# Side-chain substitutions in a minibinder against a cytoplasmic protein

Target sequence (a cytoplasmic protein, possibly a single domain of it): MEYSQEMKNRLKRLEGQVRGVIRMMEEEKHCKDVVTQLSAVRSAVDRAMGYIVAKNLESCIREANEEGRNAEEAIQEAVNMIVKSR

Starting binder, a 91-residue minibinder: MDIEKIVEKLLRLIRSGNEEELKEFLTVFIQAAGDIEDEEVLDEIFNRLKKVVRKEIKKEKDKKAKKFLKLVLKILEKAHKTLKKELKASQ

Modelled complex:
Amino acid sequence: MEYSQEMKNRLKRLEGQVRGVIRMMEEEKHCKDVVTQLSAVRSAVDRAMGYIVAKNLESCIREANEEGRNAEEAIQEAVNMIVKSR
Amino acid sequence: MDIEKIVEKLLRLIRSGNEEELKEFLTVFIQAAGDIEDEEVLDEIFNRLKKVVRKEIKKEKDKKAKKFLKLVLKILEKAHKTLKKELKASQ
């Protein structure tokens, strides 16, 4: 699958968020604040996976529409990815 | 999870003809359905959605739109089977 620069940029932003959590720990921030920020990181990961999965589903639909060959396998692969992304 | 609200939203999206929004709906729905632990609930919601899509396929006159709805049905069928398999494996 070809990954866009936008998808890679989402992961770069997520990397910064993780670094931010480490900094909060080094600054001895209250655990409640650290956990809240970690929850935000988890949500960002979920959104990144959802974005990737949605783009993959679009590609599978396009390929099935254009080729007509073995659409069943492409659809199953997309479904597996959606199920795994939770 | 409110089955009736999910069915209503699916119908609205199908009738709008907005394929992109329908694809996003399917992705979000299947992700959420992965958290269903009750096999009877899982079967009930997927069977309701499949029935809705089958009915809309019969009514659809546009060849391209009909093909897309058949793809939607196929996605629901495979997701249902995959999630049931995972549910049994986790018991």
């Amino acid at each position: 699958m070809e990954y866009s620069q936008e998808m890679k940029n989402r992961l770069k932003r997520l990397e910064g968020q993780v670094r931010g959590v480490i900094r909060m720990m080094e600054e001895e921030k209250h655990c409640k604040d650290v956990v809240t920020q970690l929850s935000a990181v988890r949500s960002a990961v979920d959104r990144a996976m959802g974005y990737i999965v949605a783009k993959n589903l679009e590609s599978c639909i396009r390929e099935a529409n254009e080729e007509g060959r073995n659409a069943e396998e492409a659809i199953q692969e997309a479904v597996n990815m959606i199920v795994k992304s939770r | 999870m409110d089955i009736e609200k999910i069915v209503e939203k699916l119908l609205r999206l199908i009738r709008s003809g907005n394929e992109e929004e329908l694809k996003e709906f399917l992705t979000v729905f299947i992700q959420a359905a992965g958290d269903i632990e009750d096999e009877e609930v899982l079967d009930e919601i997927f069977n309701r959605l499949k029935k809705v899509v089958r009915k809309e396929i019969k009514k659809e006159k546009d060849k391209k739109a009909k093909k897309f709805l058949k793809l939607v049905l196929k996605i629901l069928e495979k997701a249902h089977k995959t999630l049931k398999k995972e549910l049994k494996a986790s018991q």

The target site was almost entirely helical. Its hydrophobic residues included Val53, Ala54, Leu57, Ile61, Ile75, Ala78, Val79, Ile82 and Val83. Around them lay the basic Arg10, Arg47, Lys55 and Arg86, the last in a loop, and the acidic Asp46, Glu58 and Glu72.

The starting binder met this surface with two helices. On helix 2, Lys23 lay against target Leu57 and Ile61, Thr27 and Ile30 touched Ile82, and Gln31 hydrogen-bonded to Ser85. On helix 4, Leu71 and Leu83 made hydrophobic contacts, while Lys74 and Lys78 paired with target Glu72.

All structures and binding effects described here were computed with a model, and none was measured. Each round applied one or more substitutions to the running best and compared the result with it.

## Round 1: T27F

It would seem that T27F left predicted affinity for the target much higher. Binder Thr27, on helix 2, had reached only target Ile82. Phe27 kept that contact and added Val53, Ala54, Leu57 and Ala78. A large nonpolar ring can cover such a patch, whereas threonine is short and partly polar, so better burial probably explained the gain.

Elsewhere, binder Glu24 formed a salt bridge with target Arg10, binder Val28 met Arg47, and binder Ala79 met Val79. The T27F design became the running best.

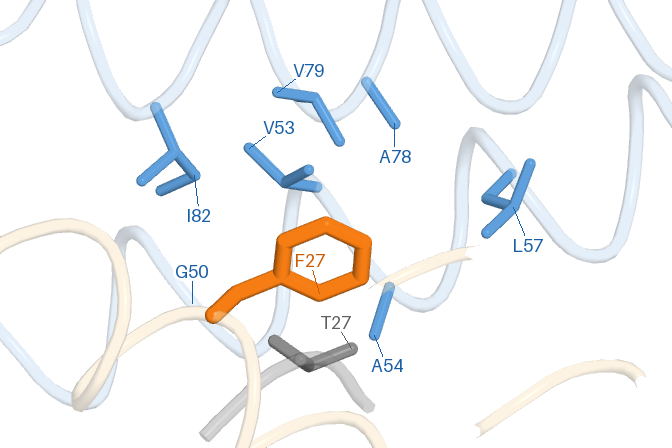
T27F near target Val53, Ala54, Leu57, Ala78 and Ile82, with the old side chain in gray, the new one in orange and target residues in blue. Each close-up shows one of several predicted models, with close polar atoms joined by dashes; a bond that most other predictions lack is treated as absent in the text.

## Round 2: I30N/K74R

Per the model, I30N/K74R probably lowered affinity for the target sharply. Binder Ile30 had rested on target Ile82, and Lys74 on helix 4 had lain against Glu72 and Ile75, forming a salt bridge with the former. The variant could not be placed reliably on the target, so its new contacts were unknown.

Asparagine put a polar amide where a hydrocarbon had been, while arginine preserved the positive charge. That made I30N the likelier cause, but the two were not tested separately. Neither was kept.

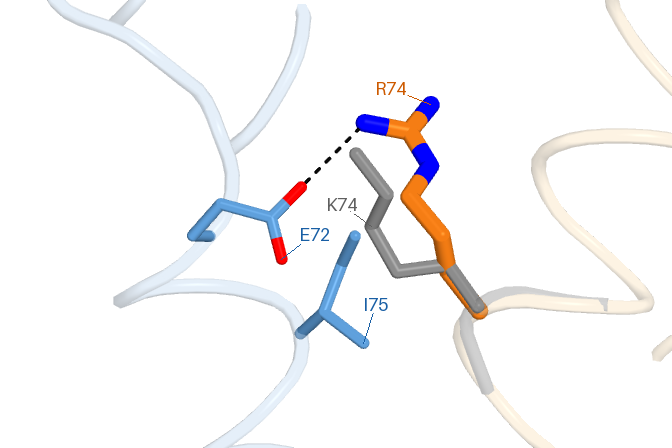
K74R beside target Glu72 and Ile75.

## Round 3: F27E

Introduced into the running best, F27E produced a large loss in predicted binding. The model again found no dependable arrangement for the complex. Glutamate removed the ring that had spanned five hydrophobic target residues and offered a carboxylate, which is costly to bury without a partner. Both effects plausibly contributed, and Phe27 stayed.

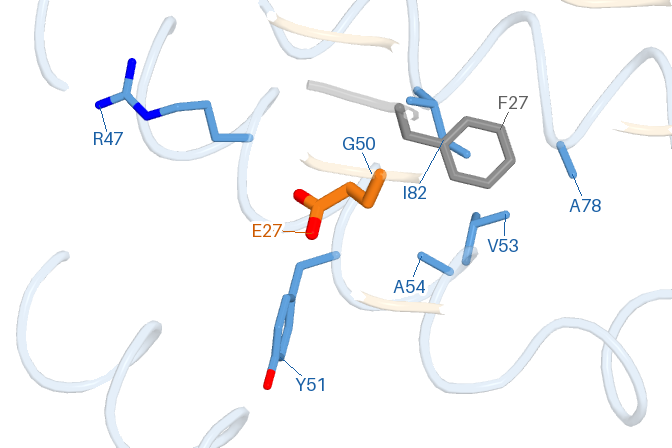
F27E with target Val53, Ala54, Ala78, Ile82 and their neighbors.

## Round 4: E20Q/T82V

For E20Q/T82V, predicted binding remained about level with the running best. Binder Glu20, on helix 2, had formed a salt bridge with target Lys55 while sitting close to the like-charged Glu58. Neutral Gln20 simply leaned on Lys55, shedding both the attraction and the repulsion.

On helix 4, binder Thr82 had hydrogen-bonded to target Gln76 and touched Val79. Val82 gave up the hydrogen bond and contacted both Val79 and Val83, and binder Glu86 gained a salt bridge with target Arg86. These exchanges may have balanced out. The pair was not carried forward.

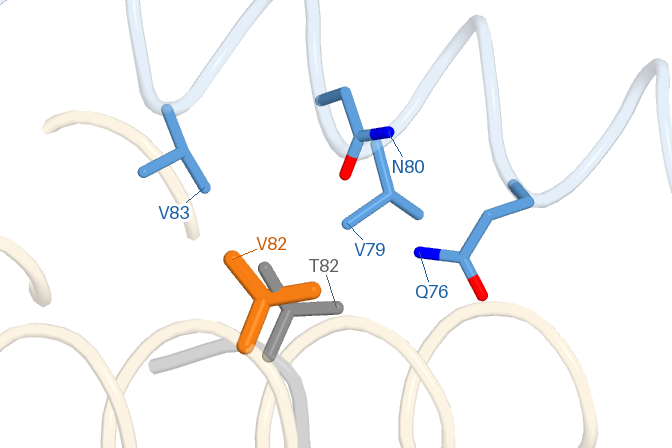
T82V near target Gln76, Val79, Asn80 and Val83.

## Round 5: E20D/A32R

Once the binder took on E20D/A32R, the result was an improvement in predicted binding. Binder Asp20 behaved as Glu20 had, pairing with target Lys55 and remaining near Glu58. Further along helix 2, Ala32 had made no lasting contact, whereas the long, positive Arg32 reached target Asp46 and formed a salt bridge.

The new ion pair was a plausible explanation, although this round alone could not divide the credit. Both substitutions entered the running best.

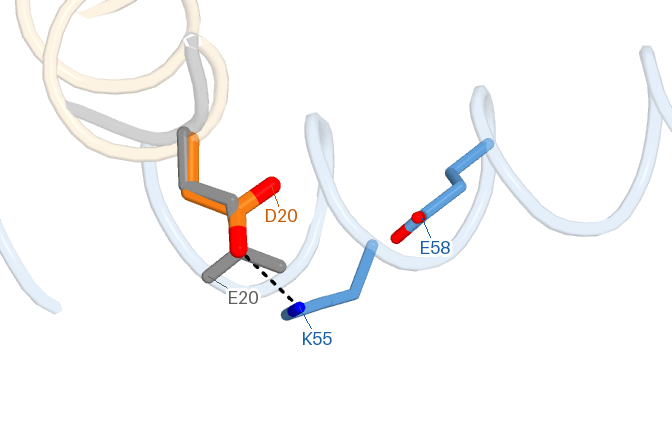
E20D beside target Lys55 and Glu58.

## Round 6: K23R

It appeared that K23R left modelled affinity much lower. In the running best, binder Lys23 only grazed target Ala54 and Glu58. Arg23 pressed against both and made a salt bridge with Glu58, which looked favorable in isolation.

However, binder Phe27 lost target Ala54 and Leu57 and met Met49 and Gly50 instead. Binder Glu24 also lost its contact with Tyr51, though Gln31 gained one with Arg86. The bulky guanidinium group may have shifted helix 2 at the expense of the ring's fit. The substitution was dropped.

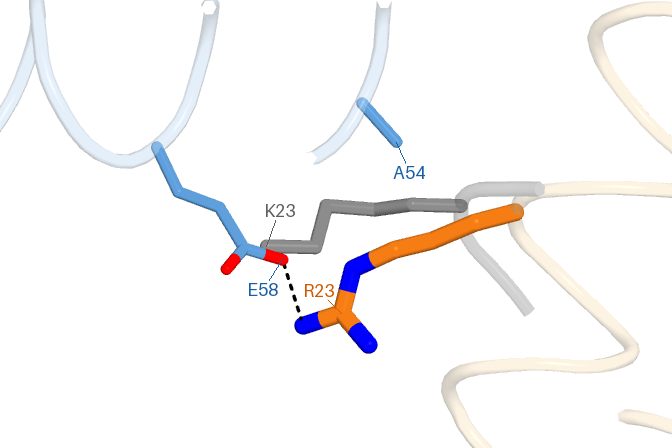
K23R beside target Ala54 and Glu58.

## Round 7: D20E

According to the model, D20E probably did not alter affinity appreciably. Binder Glu20 preserved the salt bridge with target Lys55 and no longer sat close to Glu58. Because this variant restored the original residue while retaining Arg32, it suggested that A32R had supplied most of the predicted gain in round 5. The running best kept Asp20.

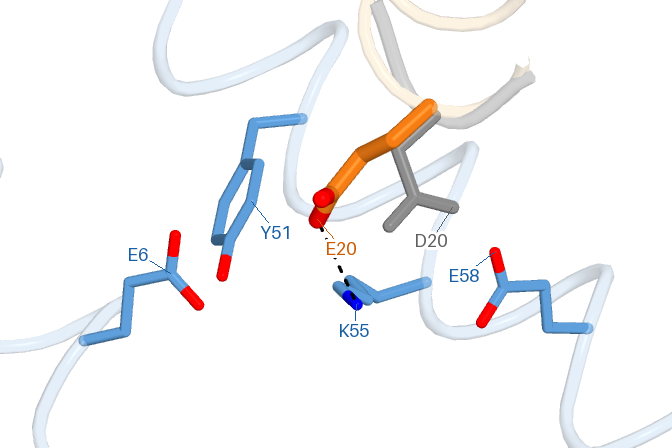
D20E among target Glu6, Tyr51, Lys55 and Glu58.

## Round 8: F27T

Placed in the running best, F27T produced a steep drop in computed binding. Binder Thr27 touched only target Gly50 and Ile82, giving up the rest of the hydrophobic patch. Along helix 2, the contacts of Asp20 with target Lys55, Glu24 with Tyr51 and Val28 with Arg47 also disappeared.

Binder Lys23 gained a salt bridge with Glu58, and binder Ile75 met Leu57, but these evidently did not compensate. This reversal of round 1 supported the idea that the ring seated the whole helix. Phe27 was retained.

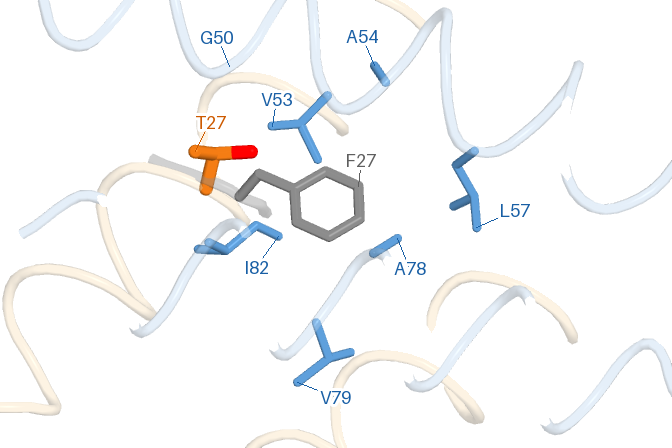
F27T with target Gly50, Val53, Ala54, Leu57, Ala78 and Ile82.

## Round 9: I30V

With I30V, predicted binding persisted essentially unchanged. Binder Val30 was one carbon smaller than isoleucine but still rested on target Ile82. Either branched hydrophobic residue apparently sufficed here, which was consistent with the suspicion about asparagine in round 2. Ile30 remained in the running best.

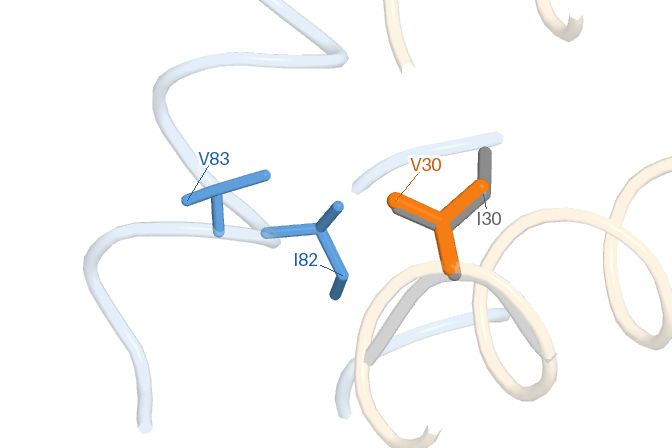
I30V near target Ile82 and Val83.

## Round 10: K64D

When the binder took on K64D, the model predicted no real change in binding. Position 64 lay on helix 4, and neither lysine nor aspartate held a persistent contact with the target. The charge reversal was presumably too far from the interface to matter, and it was not adopted.

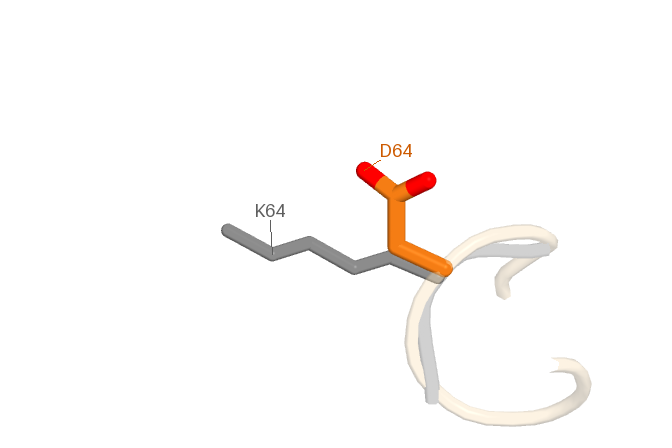
K64D, with no target residue close enough to be drawn.

## Round 11: E24K/D35E

It would seem that E24K/D35E left predicted affinity far lower. Binder Glu24 had paired with target Arg10 and lain against Tyr51. Lys24 lost both interactions and put a positive charge near Arg10. Also on helix 2, Asp35 had formed a salt bridge with target Arg86, which the longer Glu35 only brushed.

Binder Val28 lost Arg47 and Arg32 lost Asp46, while Lys23 gained a bridge to Glu58. Turning attraction into repulsion at position 24 was a likely cause, but D35E could have contributed. Both were discarded.

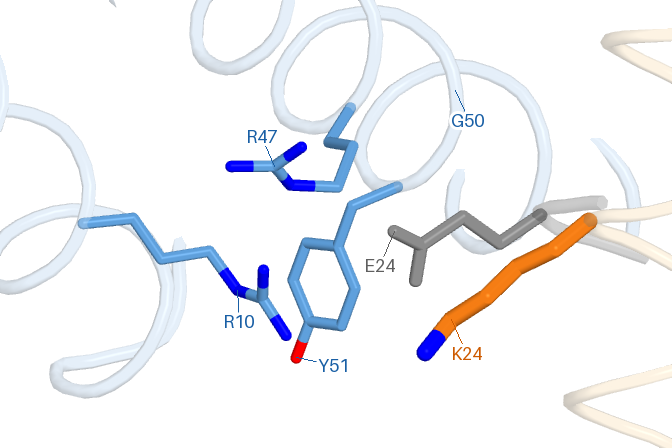
E24K among target Arg10, Arg47, Gly50 and Tyr51.

## Round 12: K23R/D35F

Per the model, K23R/D35F probably weakened affinity greatly. Binder Arg23 again contacted target Ala54 and paired with Glu58. Phe35 lay against target Arg86, replacing the salt bridge made by Asp35, and Gln31 gained a hydrogen bond to the backbone of Ser85.

As in round 6, binder Phe27 traded Ala54 and Leu57 for Met49 and Gly50, and Glu24 lost Tyr51. Since K23R alone had caused a large predicted loss, the effect of D35F could not be read from this result. Neither was kept.

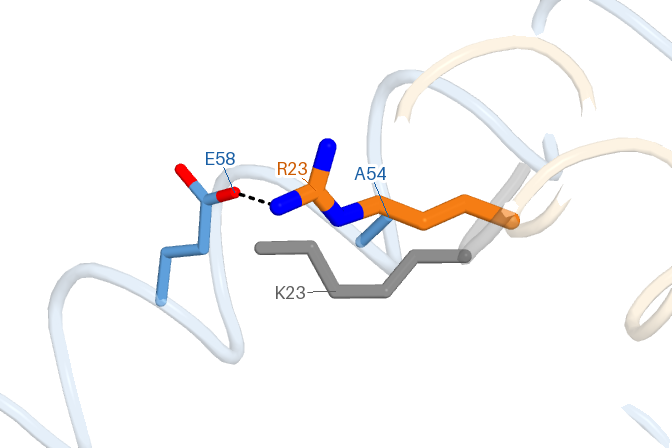
K23R, from the K23R/D35F variant, beside target Ala54 and Glu58.

## Round 13: E24Y/Q31R

Introduced into the running best, E24Y/Q31R produced a loss in predicted binding. Binder Tyr24 leaned on target Arg47, abandoning Arg10 and Tyr51. Binder Gln31 had touched Asp46 and hydrogen-bonded to Ser85. Arg31 did more, forming a salt bridge with Asp46, contacting Ile82 and Arg86, and bonding to both the side chain and backbone of Ser85.

Binder Glu21 and Lys23 also gained salt bridges, with Arg47 and Glu58 respectively. Yet Asp20 lost Lys55, and Phe27 lost Val53 and Ala54. The added polar contacts apparently could not offset the disturbance around positions 24 and 27. The pair was set aside without either substitution being isolated.

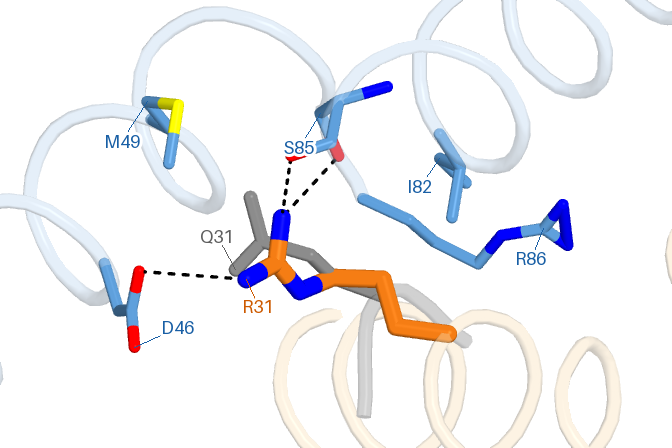
Q31R among target Asp46, Met49, Ile82, Ser85 and Arg86.

## Round 14: K23L

For K23L, predicted binding improved relative to the running best. Where binder Lys23 had made only glancing contact with target Ala54 and Glu58, Leu23 settled against Glu58. Leucine favors helices and can lie along the hydrocarbon portion of a glutamate side chain.

Unlike arginine, it did so without displacing Phe27. A compact, uncharged residue therefore seemed to suit this edge of the hydrophobic patch. K23L joined the running best.

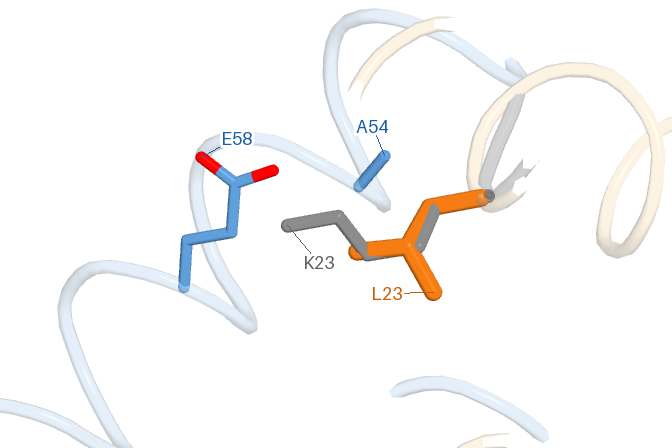
K23L beside target Ala54 and Glu58.

## Round 15: E24Y/D35L

When the binder took on E24Y/D35L, the result was a large loss of predicted binding. Binder Tyr24 hydrogen-bonded to target Arg47 and contacted Arg47 and Gly50, but gave up Arg10 and Tyr51. Leu35 made no stable contact, so the salt bridge with target Arg86 vanished too.

Binder Leu23 gained Ala54, while Phe27 exchanged Leu57 and Ala78 for Gly50, and Val28 lost Arg47. Removing two acidic partners of target arginines may have unseated the helix, though their separate effects were unknown. Neither substitution was retained.

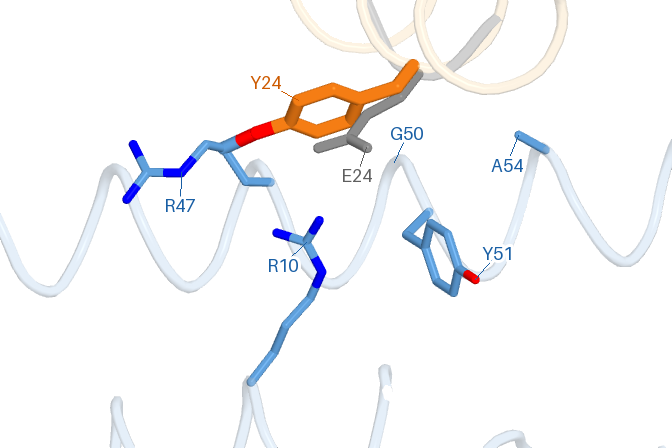
E24Y among target Arg10, Arg47, Gly50, Tyr51 and Ala54.

## Round 16: A79E

It appeared that A79E left computed affinity lower. On helix 4, binder Ala79 had touched target Val79, and Glu79 still did, now bringing a charge against a hydrophobic residue. Binder Phe27 gained contacts with Gly50 and Val79, and Ile30 with Val83, but Gln31 lost its hydrogen bond to Ser85. The cost of partly burying a carboxylate was a reasonable explanation. Ala79 stayed.

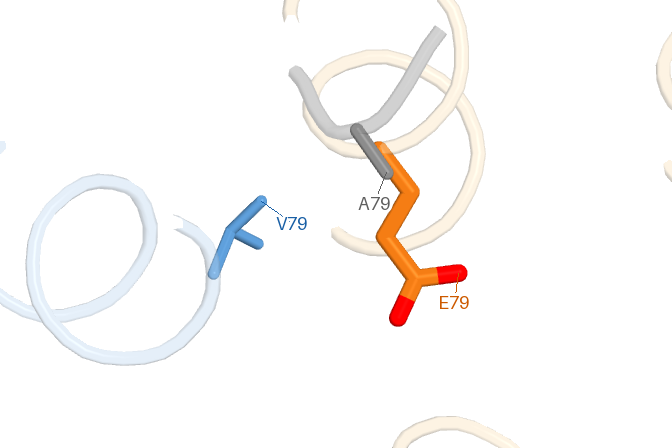
A79E beside target Val79.

## The resulting design

The best design overall came from round 14 and carried E20D/K23L/T27F/A32R. Its predicted binding was far better than that of the starting binder, and its interface was modelled with confidence. The salt bridge between binder Arg32 and target Asp46 was absent from its final contacts, so that explanation for round 5 remained tentative.

Final sequence: MDIEKIVEKLLRLIRSGNEDELLEFLFVFIQRAGDIEDEEVLDEIFNRLKKVVRKEIKKEKDKKAKKFLKLVLKILEKAHKTLKKELKASQ

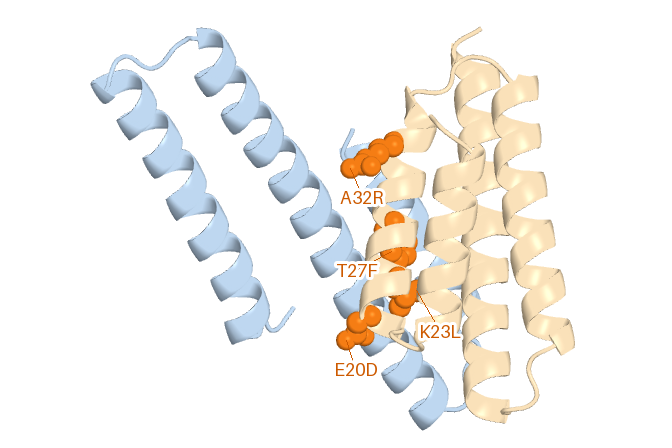
The whole final complex, with the target in pale blue, the binder in pale orange and the side chains that differ from the start as orange spheres.

## What this target wants from a binder

Above all, the predictions favored a large hydrophobic side chain at binder position 27, where phenylalanine covered target Val53, Ala54, Leu57, Ala78 and Ile82. Beside it, they favored leucine at 23 and accepted isoleucine or valine at 30.

Around this core, the favored design kept Glu24 facing target Arg10, Asp35 facing Arg86 and Gln31 facing Ser85. Every variant that replaced one of these fared worse, although always with a second substitution present. Arginine at 32 seemed helpful, and position 20 accepted either acid.

On helix 4, alanine was preferred to glutamate at 79. Binder Leu71, Ile75 and Leu83 supplied hydrophobic contacts, while Lys74 and Lys78 paired with target Glu72 and Glu86 with target Arg86. None of these contacts was tested in isolation.

The predictions argued against threonine or glutamate at 27, arginine at 23 and glutamate at 79, and more tentatively against asparagine at 30 and lysine or tyrosine at 24. They also warned against trusting a new salt bridge when it came with a shift of Phe27 away from its hydrophobic partners.